# Side-chain swaps in an antibody against a bacterial nucleotidyltransferase domain protein

The target was a bacterial protein containing a polymerase beta nucleotidyltransferase domain, and the sequence used may cover only one domain of it.

Target sequence: MIDEQRLKQTVQHIVEAAHPSRVILFGSYGRNEATENSDLDLMIIQPRVENQIEEMIHLRQILGSIGIGIDLLIYSEAEFERRRRVPGTVHYWAHREGRTLYEAAH

Starting antibody variable domains, heavy and light: VH: QVQLVQSGAEVKKPGASVKVSCKASGYTFDDDHTNWMRQAPGQGLEWMGWIDLEDREPTYADKFQGRVTFTLDTSISTAYMELSRLRSDDTAVYYCARDEVGPKGRFKEKWGQGTLVTVSS VL: DVVMTQSPLSLPVTLGQPASISCRSSQSLYSIDYISGLHWYLQKPGQSPQLLIYLVSNRAWGVPDRFSGSGSGTDFTLKISRVEAEDVGVYYCMQVYDVPYTFGQGTKLEIK

This is the structural model for those sequences.
Amino acid sequence: MIDEQRLKQTVQHIVEAAHPSRVILFGSYGRNEATENSDLDLMIIQPRVENQIEEMIHLRQILGSIGIGIDLLIYSEAEFERRRRVPGTVHYWAHREGRTLYEAAH
Amino acid sequence: QVQLVQSGAEVKKPGASVKVSCKASGYTFDDDHTNWMRQAPGQGLEWMGWIDLEDREPTYADKFQGRVTFTLDTSISTAYMELSRLRSDDTAVYYCARDEVGPKGRFKEKWGQGTLVTVSS
Amino acid sequence: DVVMTQSPLSLPVTLGQPASISCRSSQSLYSIDYISGLHWYLQKPGQSPQLLIYLVSNRAWGVPDRFSGSGSGTDFTLKISRVEAEDVGVYYCMQVYDVPYTFGQGTKLEIK
């Protein structure tokens, strides 16, 4: 399992590389139900996203190996706002059960 | 169990306003927005908009923009819909609805019983 | 606005037989997660609408497994494997992809 200090360092690297408006921890870690085999699920919200897959690859390269699996879900602010109110979407669950680890001042 | 109880039927004249209340009761309240719909007699459903409990910012369908106001009183778990400058084609049953997360993360949606608003001269 | 078109508008069915209701959207409801924003409701006579299926194929809590949903993009289907007397009412599809959210015109299911 990743500890809080390593989690904060991971988030800081993401913030420096991607300049997100918000980073949300969700899934088992966000619910405080993580085990040794749990992936770290992060939703990264950016003002706009031109290529989601390329951004995910870029961030994974910057983060490297941190000793656990990481799922990076990258969405624009517009997509997150549109979806977070729709029950059952990953955006809904991230908003409802997630922990905001970073939010830009503006 | 959560219930949504709406205010009673109303009869209004053209040009008046109506305010419909929607009170959540019960011990579980776990969705973060209230939707408003209406249904004219013998017709289908029409979405009017929602108000988000978290940021209290309403979203209105363009058709109702400028005539409808959604508000909340969270101290009594009550949402309100006010429709102004009423006309005869506003005659409908008005519904509020909220999502609820059930066992194993499956959703159910609670609707109020409906409020008939009749607009006649 | 996204226009939702249901067919048939009237559906007489014999008890115990299957039923199928189609819903078509005027534009794709596809999202990047491949989950289309499409719900199904039943309004029984004299009652408020009730959610049956959310996001194409997920049954709402308490909904019998004889109800199922499918489809993608612009074409969606609600199926009832064995119609029961309590299934009588008007069925609506609703898109929750783009504001304003919109309903189909309804399909009235009756026992013949």

The site considered here ran mainly from target Arg82 to Glu97, where a loop from Val86 to Thr89 joined two helical stretches. Gln52, Tyr75 and Arg31 of the target also belonged to it. Numbering is sequential along each chain and follows no antibody scheme.

All the structures and effects described here came from computational prediction and assessment of the interface, with nothing measured. Each candidate was built on the running best and compared with it. At first that was the starting design, which the calculation could not place reliably on the target.

## Light I32L

Light I32L, in the first complementarity-determining loop of the light chain (CDR-L1), was predicted to be neutral and was not kept. Leucine preserved the size and hydrophobicity of isoleucine while moving its branch point. Neither version had a dependable placement from which to read contacts.

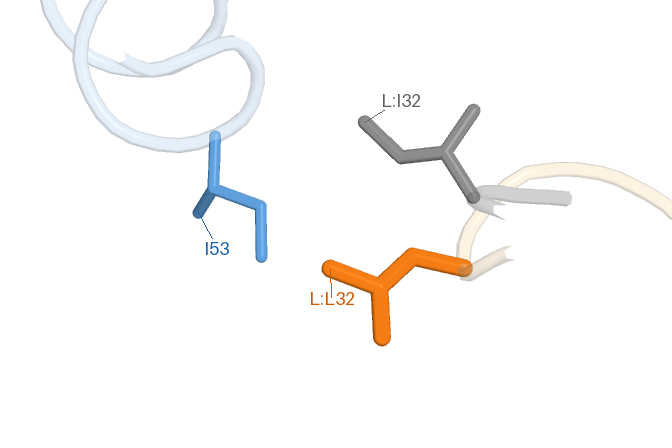
Light I32L with target Ile53, the old binder laid onto the new pose; close-ups show the old side chain in gray, the new in orange and target residues in blue. Only one of the repeated predictions is pictured each time, with dashes for its possible hydrogen bonds; the discussion ignores those that don't recur across predictions.

## Heavy D30K

Heavy D30K, in CDR-H1, left computed binding about the same, so Asp30 stayed. The swap reversed a charge, but the antibody's position remained uncertain and no partner could be assigned to either side chain.

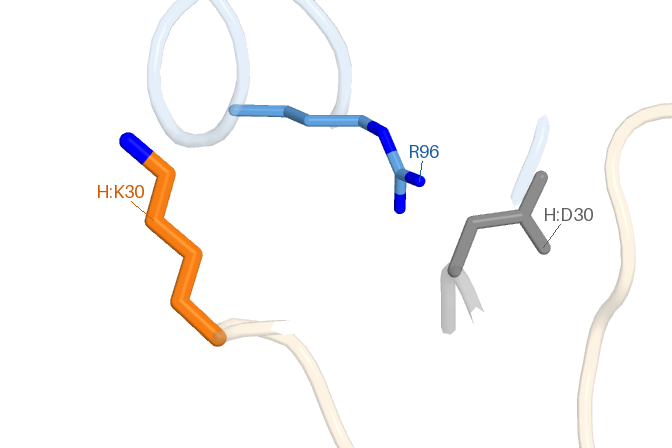
Heavy D30K with target Arg96, the old binder laid onto the new pose.

## Light Y101V

Light Y101V, in CDR-L3, was disfavored by the calculation and dropped. A large aromatic ring and its hydroxyl gave way to a small branched side chain. Neither complex was defined well enough to show why that mattered.

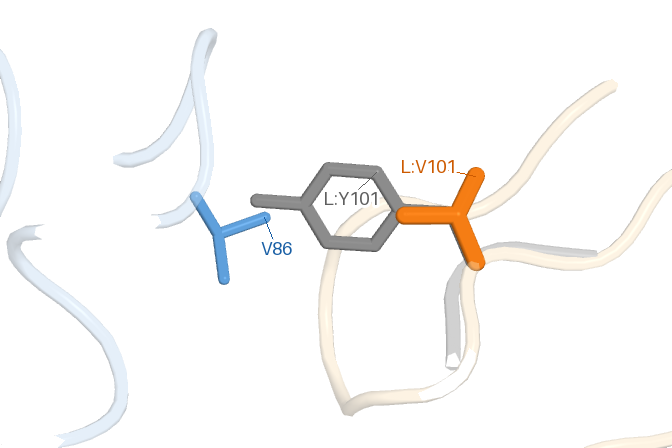
Light Y101V with target Val86, the old binder superimposed on the new pose.

## Light L55I/Y97S

Light L55I/Y97S was predicted to impair binding and was set aside. It reshaped a hydrophobic side chain in CDR-L2 and removed a ring from CDR-L3. With the swaps made together and no trustworthy contacts, neither could be singled out.

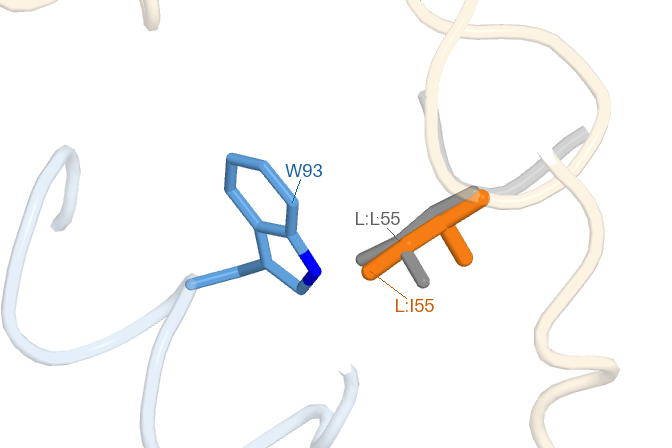
Light L55I with target Trp93, the old binder laid onto the new pose.

## Heavy E54D

With heavy E54D, in CDR-H2, computed binding was essentially unchanged, and Glu54 stayed. Aspartate offered the same negative charge on a side chain one carbon shorter. How the antibody met the target was still unresolved.

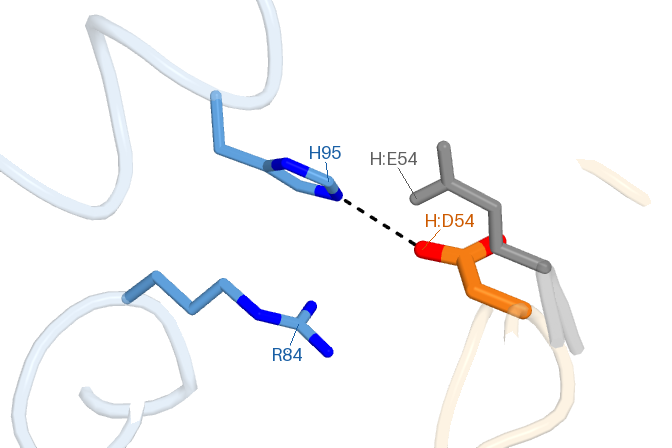
Heavy E54D with target Arg84 and His95.

## Heavy V101L / light L55H

Heavy V101L / light L55H was predicted to bind worse and was discarded. A hydrophobic side chain grew in CDR-H3, while one in CDR-L2 became a polar ring. The uncertain models could not separate their effects.

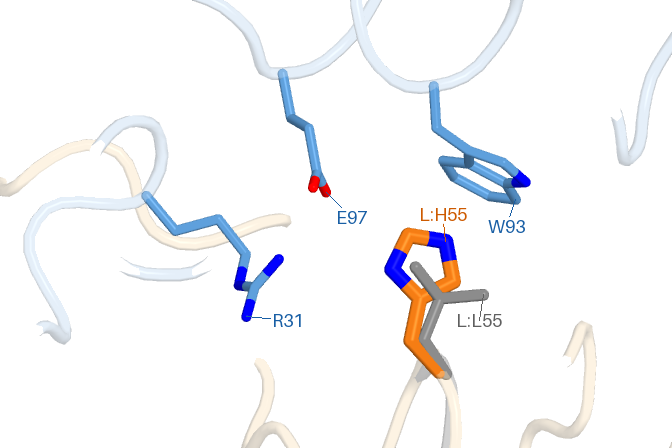
Light L55H with target Arg31, Trp93 and Glu97, the old binder laid onto the new pose.

## Light S31R/L55D

With light S31R/L55D, computed binding went down, and the running best stood. The pair added a positive charge to CDR-L1 and a negative one to CDR-L2, with no reliable contacts to explain the result. Light Leu55 had now been replaced in three disfavored candidates, which suggested that leucine suited the position, although another swap had always come with it.

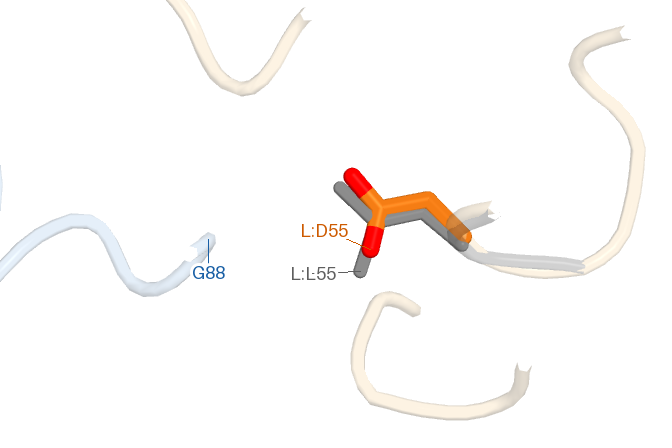
Light L55D with target Gly88, the old binder superimposed on the new pose.

## Heavy V101T

Heavy V101T, in CDR-H3, was predicted to be deleterious and was not kept. Threonine resembles valine in shape but carries a hydroxyl in place of one methyl group. A preference for a nonpolar side chain was therefore a reasonable inference, though neither model was firm enough to confirm it.

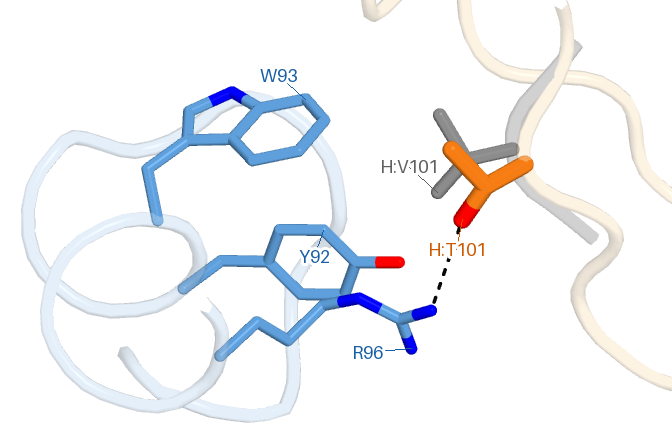
Heavy V101T with target Tyr92, Trp93 and Arg96.

## Heavy D55Y

The calculation disfavored heavy D55Y, in CDR-H2, so Asp55 remained. Losing an acid might have weakened the predicted attraction to an arginine-rich site, or the ring might have been too bulky. Without a settled pose, both ideas were speculative.

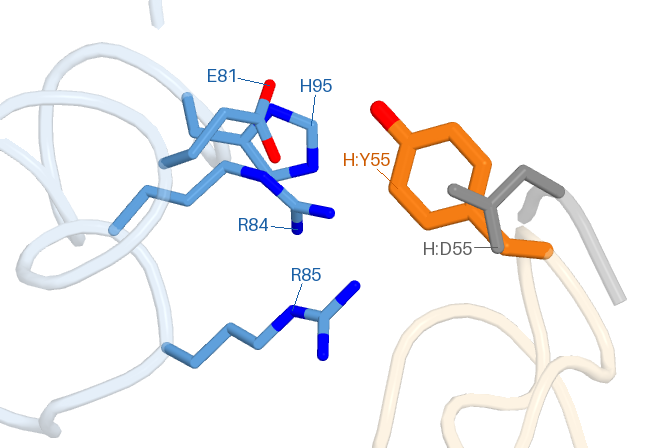
Heavy D55Y with target Glu81, Arg84, Arg85 and His95.

## Heavy F107E / light S31F

Heavy F107E / light S31F was predicted to impair binding, leaving the starting design as the running best. CDR-H3 traded a hydrophobic ring for a charge, and CDR-L1 gained a ring. No dependable contacts accounted for the outcome.

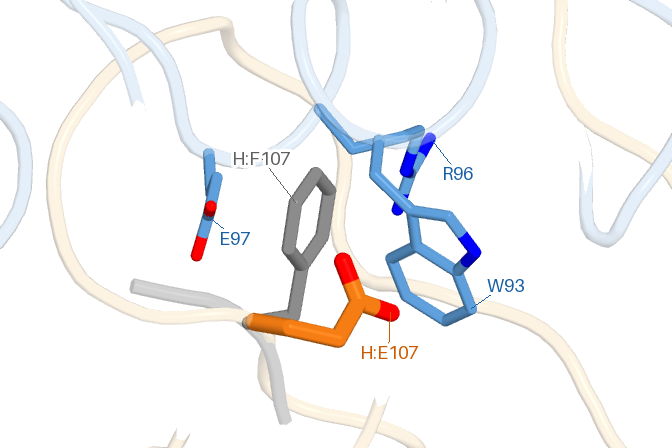
Heavy F107E with target Trp93, Arg96 and Glu97, the old binder laid onto the new pose.

## Heavy F29S/F107I

Heavy F29S/F107I was predicted to improve binding and became the running best. The antibody now had a placement firm enough to interpret. Heavy Ile107, in CDR-H3, rested against target Pro87, Tyr92 and Trp93, while heavy Ser29, in CDR-H1, only grazed target Arg96.

Those proline and aromatic rings offered a largely nonpolar surface, a plausible match for isoleucine. That reading also fitted the earlier result with glutamate at heavy position 107. Still, removing heavy Phe29 could have reshaped its loop, so the credit belonged to the pair.

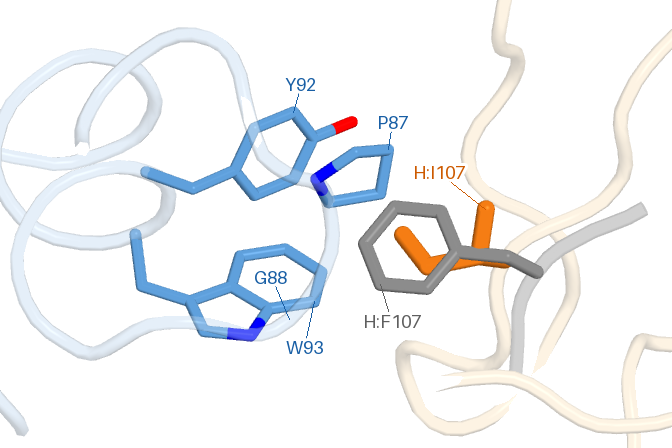
Heavy F107I with target Pro87, Gly88, Tyr92 and Trp93.

## Heavy G105R

With heavy G105R, in CDR-H3, computed binding went up, and the swap was carried forward. Glycine had made only glancing contact with target Trp93. Arginine lay against that residue and target Arg31, and formed a salt bridge with target Glu97.

Arginine can do both jobs because its long side chain provides packing surface and ends in a positive charge. That charge also came close to the like charge of target Arg31, but the new interactions apparently outweighed any repulsion.

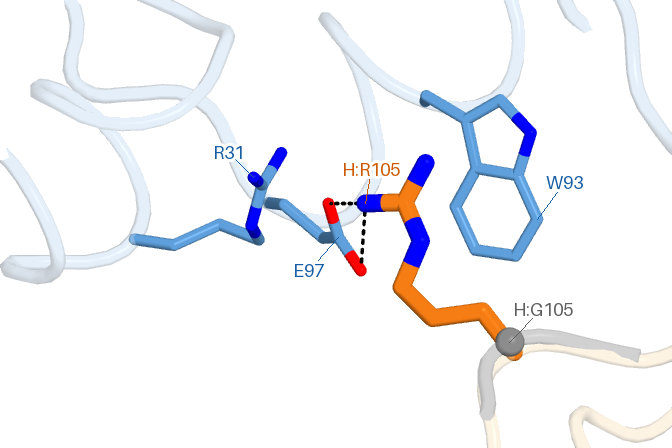
Heavy G105R with target Arg31, Trp93 and Glu97.

## Heavy H33D / light S31L

Heavy H33D / light S31L was predicted to be neutral and was not adopted. In CDR-H1, His33 had leaned on target Arg85, whereas aspartate held no consistent contact. In CDR-L1, leucine packed against target Arg83, which serine had only brushed.

A loss and a gain may have cancelled, though neither swap was tested alone. Putting an acid where the antibody had touched an arginine was not enough to create a salt bridge, which also requires suitable reach and direction.

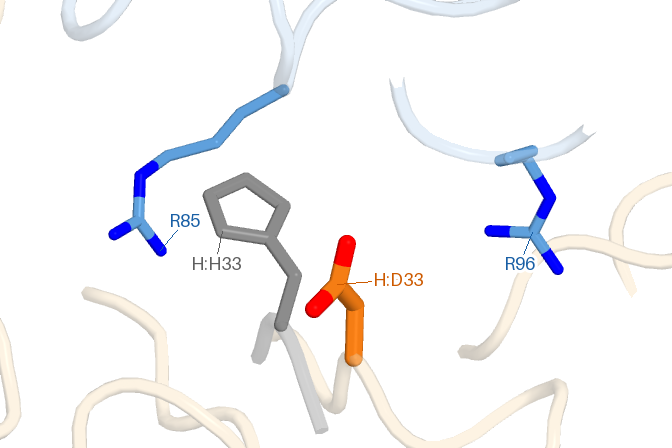
Heavy H33D with target Arg85 and Arg96.

## Heavy D99L

Heavy D99L, in CDR-H3, was predicted to bind far worse and was rejected. Aspartate had sat against target Pro87, and with leucine the antibody could no longer be placed reliably. That packing contact alone hardly explained so large a drop. The carboxylate may have supported the loop's shape or complemented the target's positive charge.

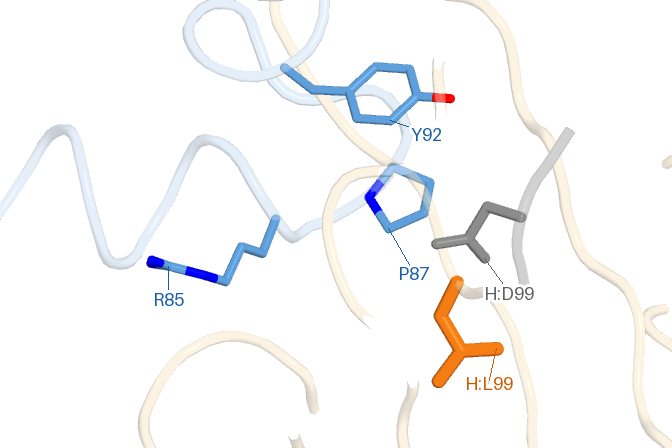
Heavy D99L with target Arg85, Pro87 and Tyr92, the variant laid onto the earlier design's pose.

## Light S31Q/I35E

Light S31Q/I35E, both in CDR-L1, was favored by the calculation and became the running best. Light Gln31 only skimmed target Arg83, as serine had. Light Glu35 made a backbone hydrogen bond to that arginine, which isoleucine had scarcely reached. Elsewhere, heavy His33 gained a hydrogen bond to the backbone of target Arg85.

New bonds on both chains suggested a subtle adjustment in how the antibody sat. No salt bridge appeared for the glutamate, and the effect could not be assigned to either swap alone.

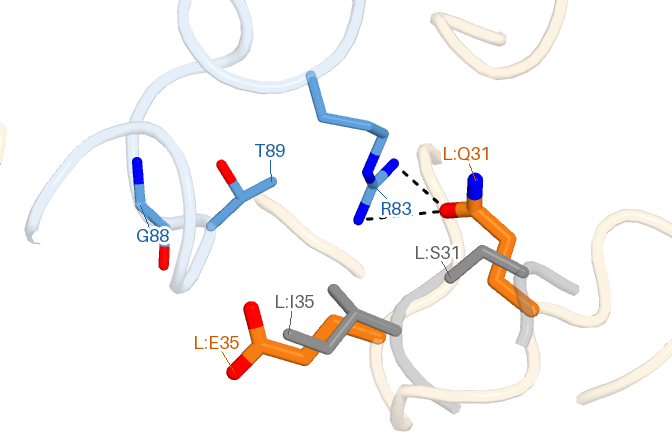
Light S31Q/I35E with target Arg83, Gly88 and Thr89.

## The design with heavy F29S/G105R/F107I and light S31Q/I35E

This last candidate was the best overall. It was predicted to bind far better than the starting design, with moderate confidence in its modelled interface.

Final sequences: VH: QVQLVQSGAEVKKPGASVKVSCKASGYTSDDDHTNWMRQAPGQGLEWMGWIDLEDREPTYADKFQGRVTFTLDTSISTAYMELSRLRSDDTAVYYCARDEVGPKRRIKEKWGQGTLVTVSS VL: DVVMTQSPLSLPVTLGQPASISCRSSQSLYQIDYESGLHWYLQKPGQSPQLLIYLVSNRAWGVPDRFSGSGSGTDFTLKISRVEAEDVGVYYCMQVYDVPYTFGQGTKLEIK

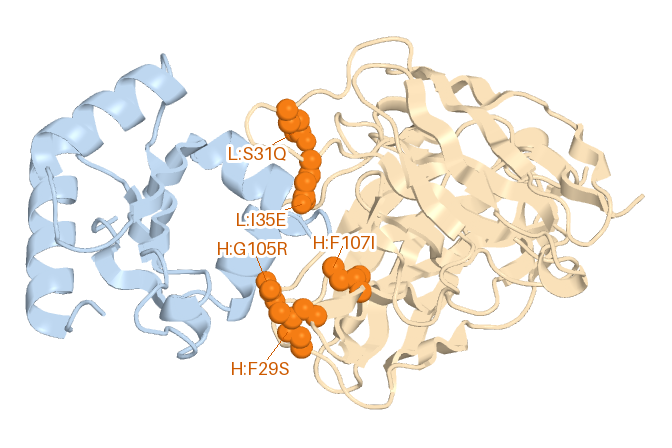
The whole final complex, with the target in pale blue, the binder in pale orange and side chains that differ from the start as orange spheres.

## What the predictions favored against this target

The predictions favored acids positioned to meet the target's arginines. In the final model, heavy Asp52 formed salt bridges with target Arg84 and Arg85, while heavy Glu54 paired with Arg84 and hydrogen-bonded to target His95. Heavy Asp99 bridged to target Arg96 and hydrogen-bonded to target Tyr92. The target's Glu97 suited the opposite charge, supplied by heavy Arg105.

Nonpolar side chains covered the target's loop and rings. Heavy Val101 and Ile107 shared target Tyr92 and Trp93, light Val96 met target Val86, and light Leu55 lay across target Gly88 and Thr89. The light framework's Tyr54 also rested on that glycine. Heavy His33 and light Glu35 added hydrogen bonds involving backbone atoms.

The clearest things to avoid, each tested alone, were leucine for heavy Asp99, threonine for heavy Val101, tyrosine for heavy Asp55 and valine for light Tyr101. Paired swaps argued more tentatively against replacing light Leu55 or putting an acid at heavy position 107. Overall, the predictions favored compact hydrophobic side chains on the target's rings, with charged ones placed where they could reach an opposite charge.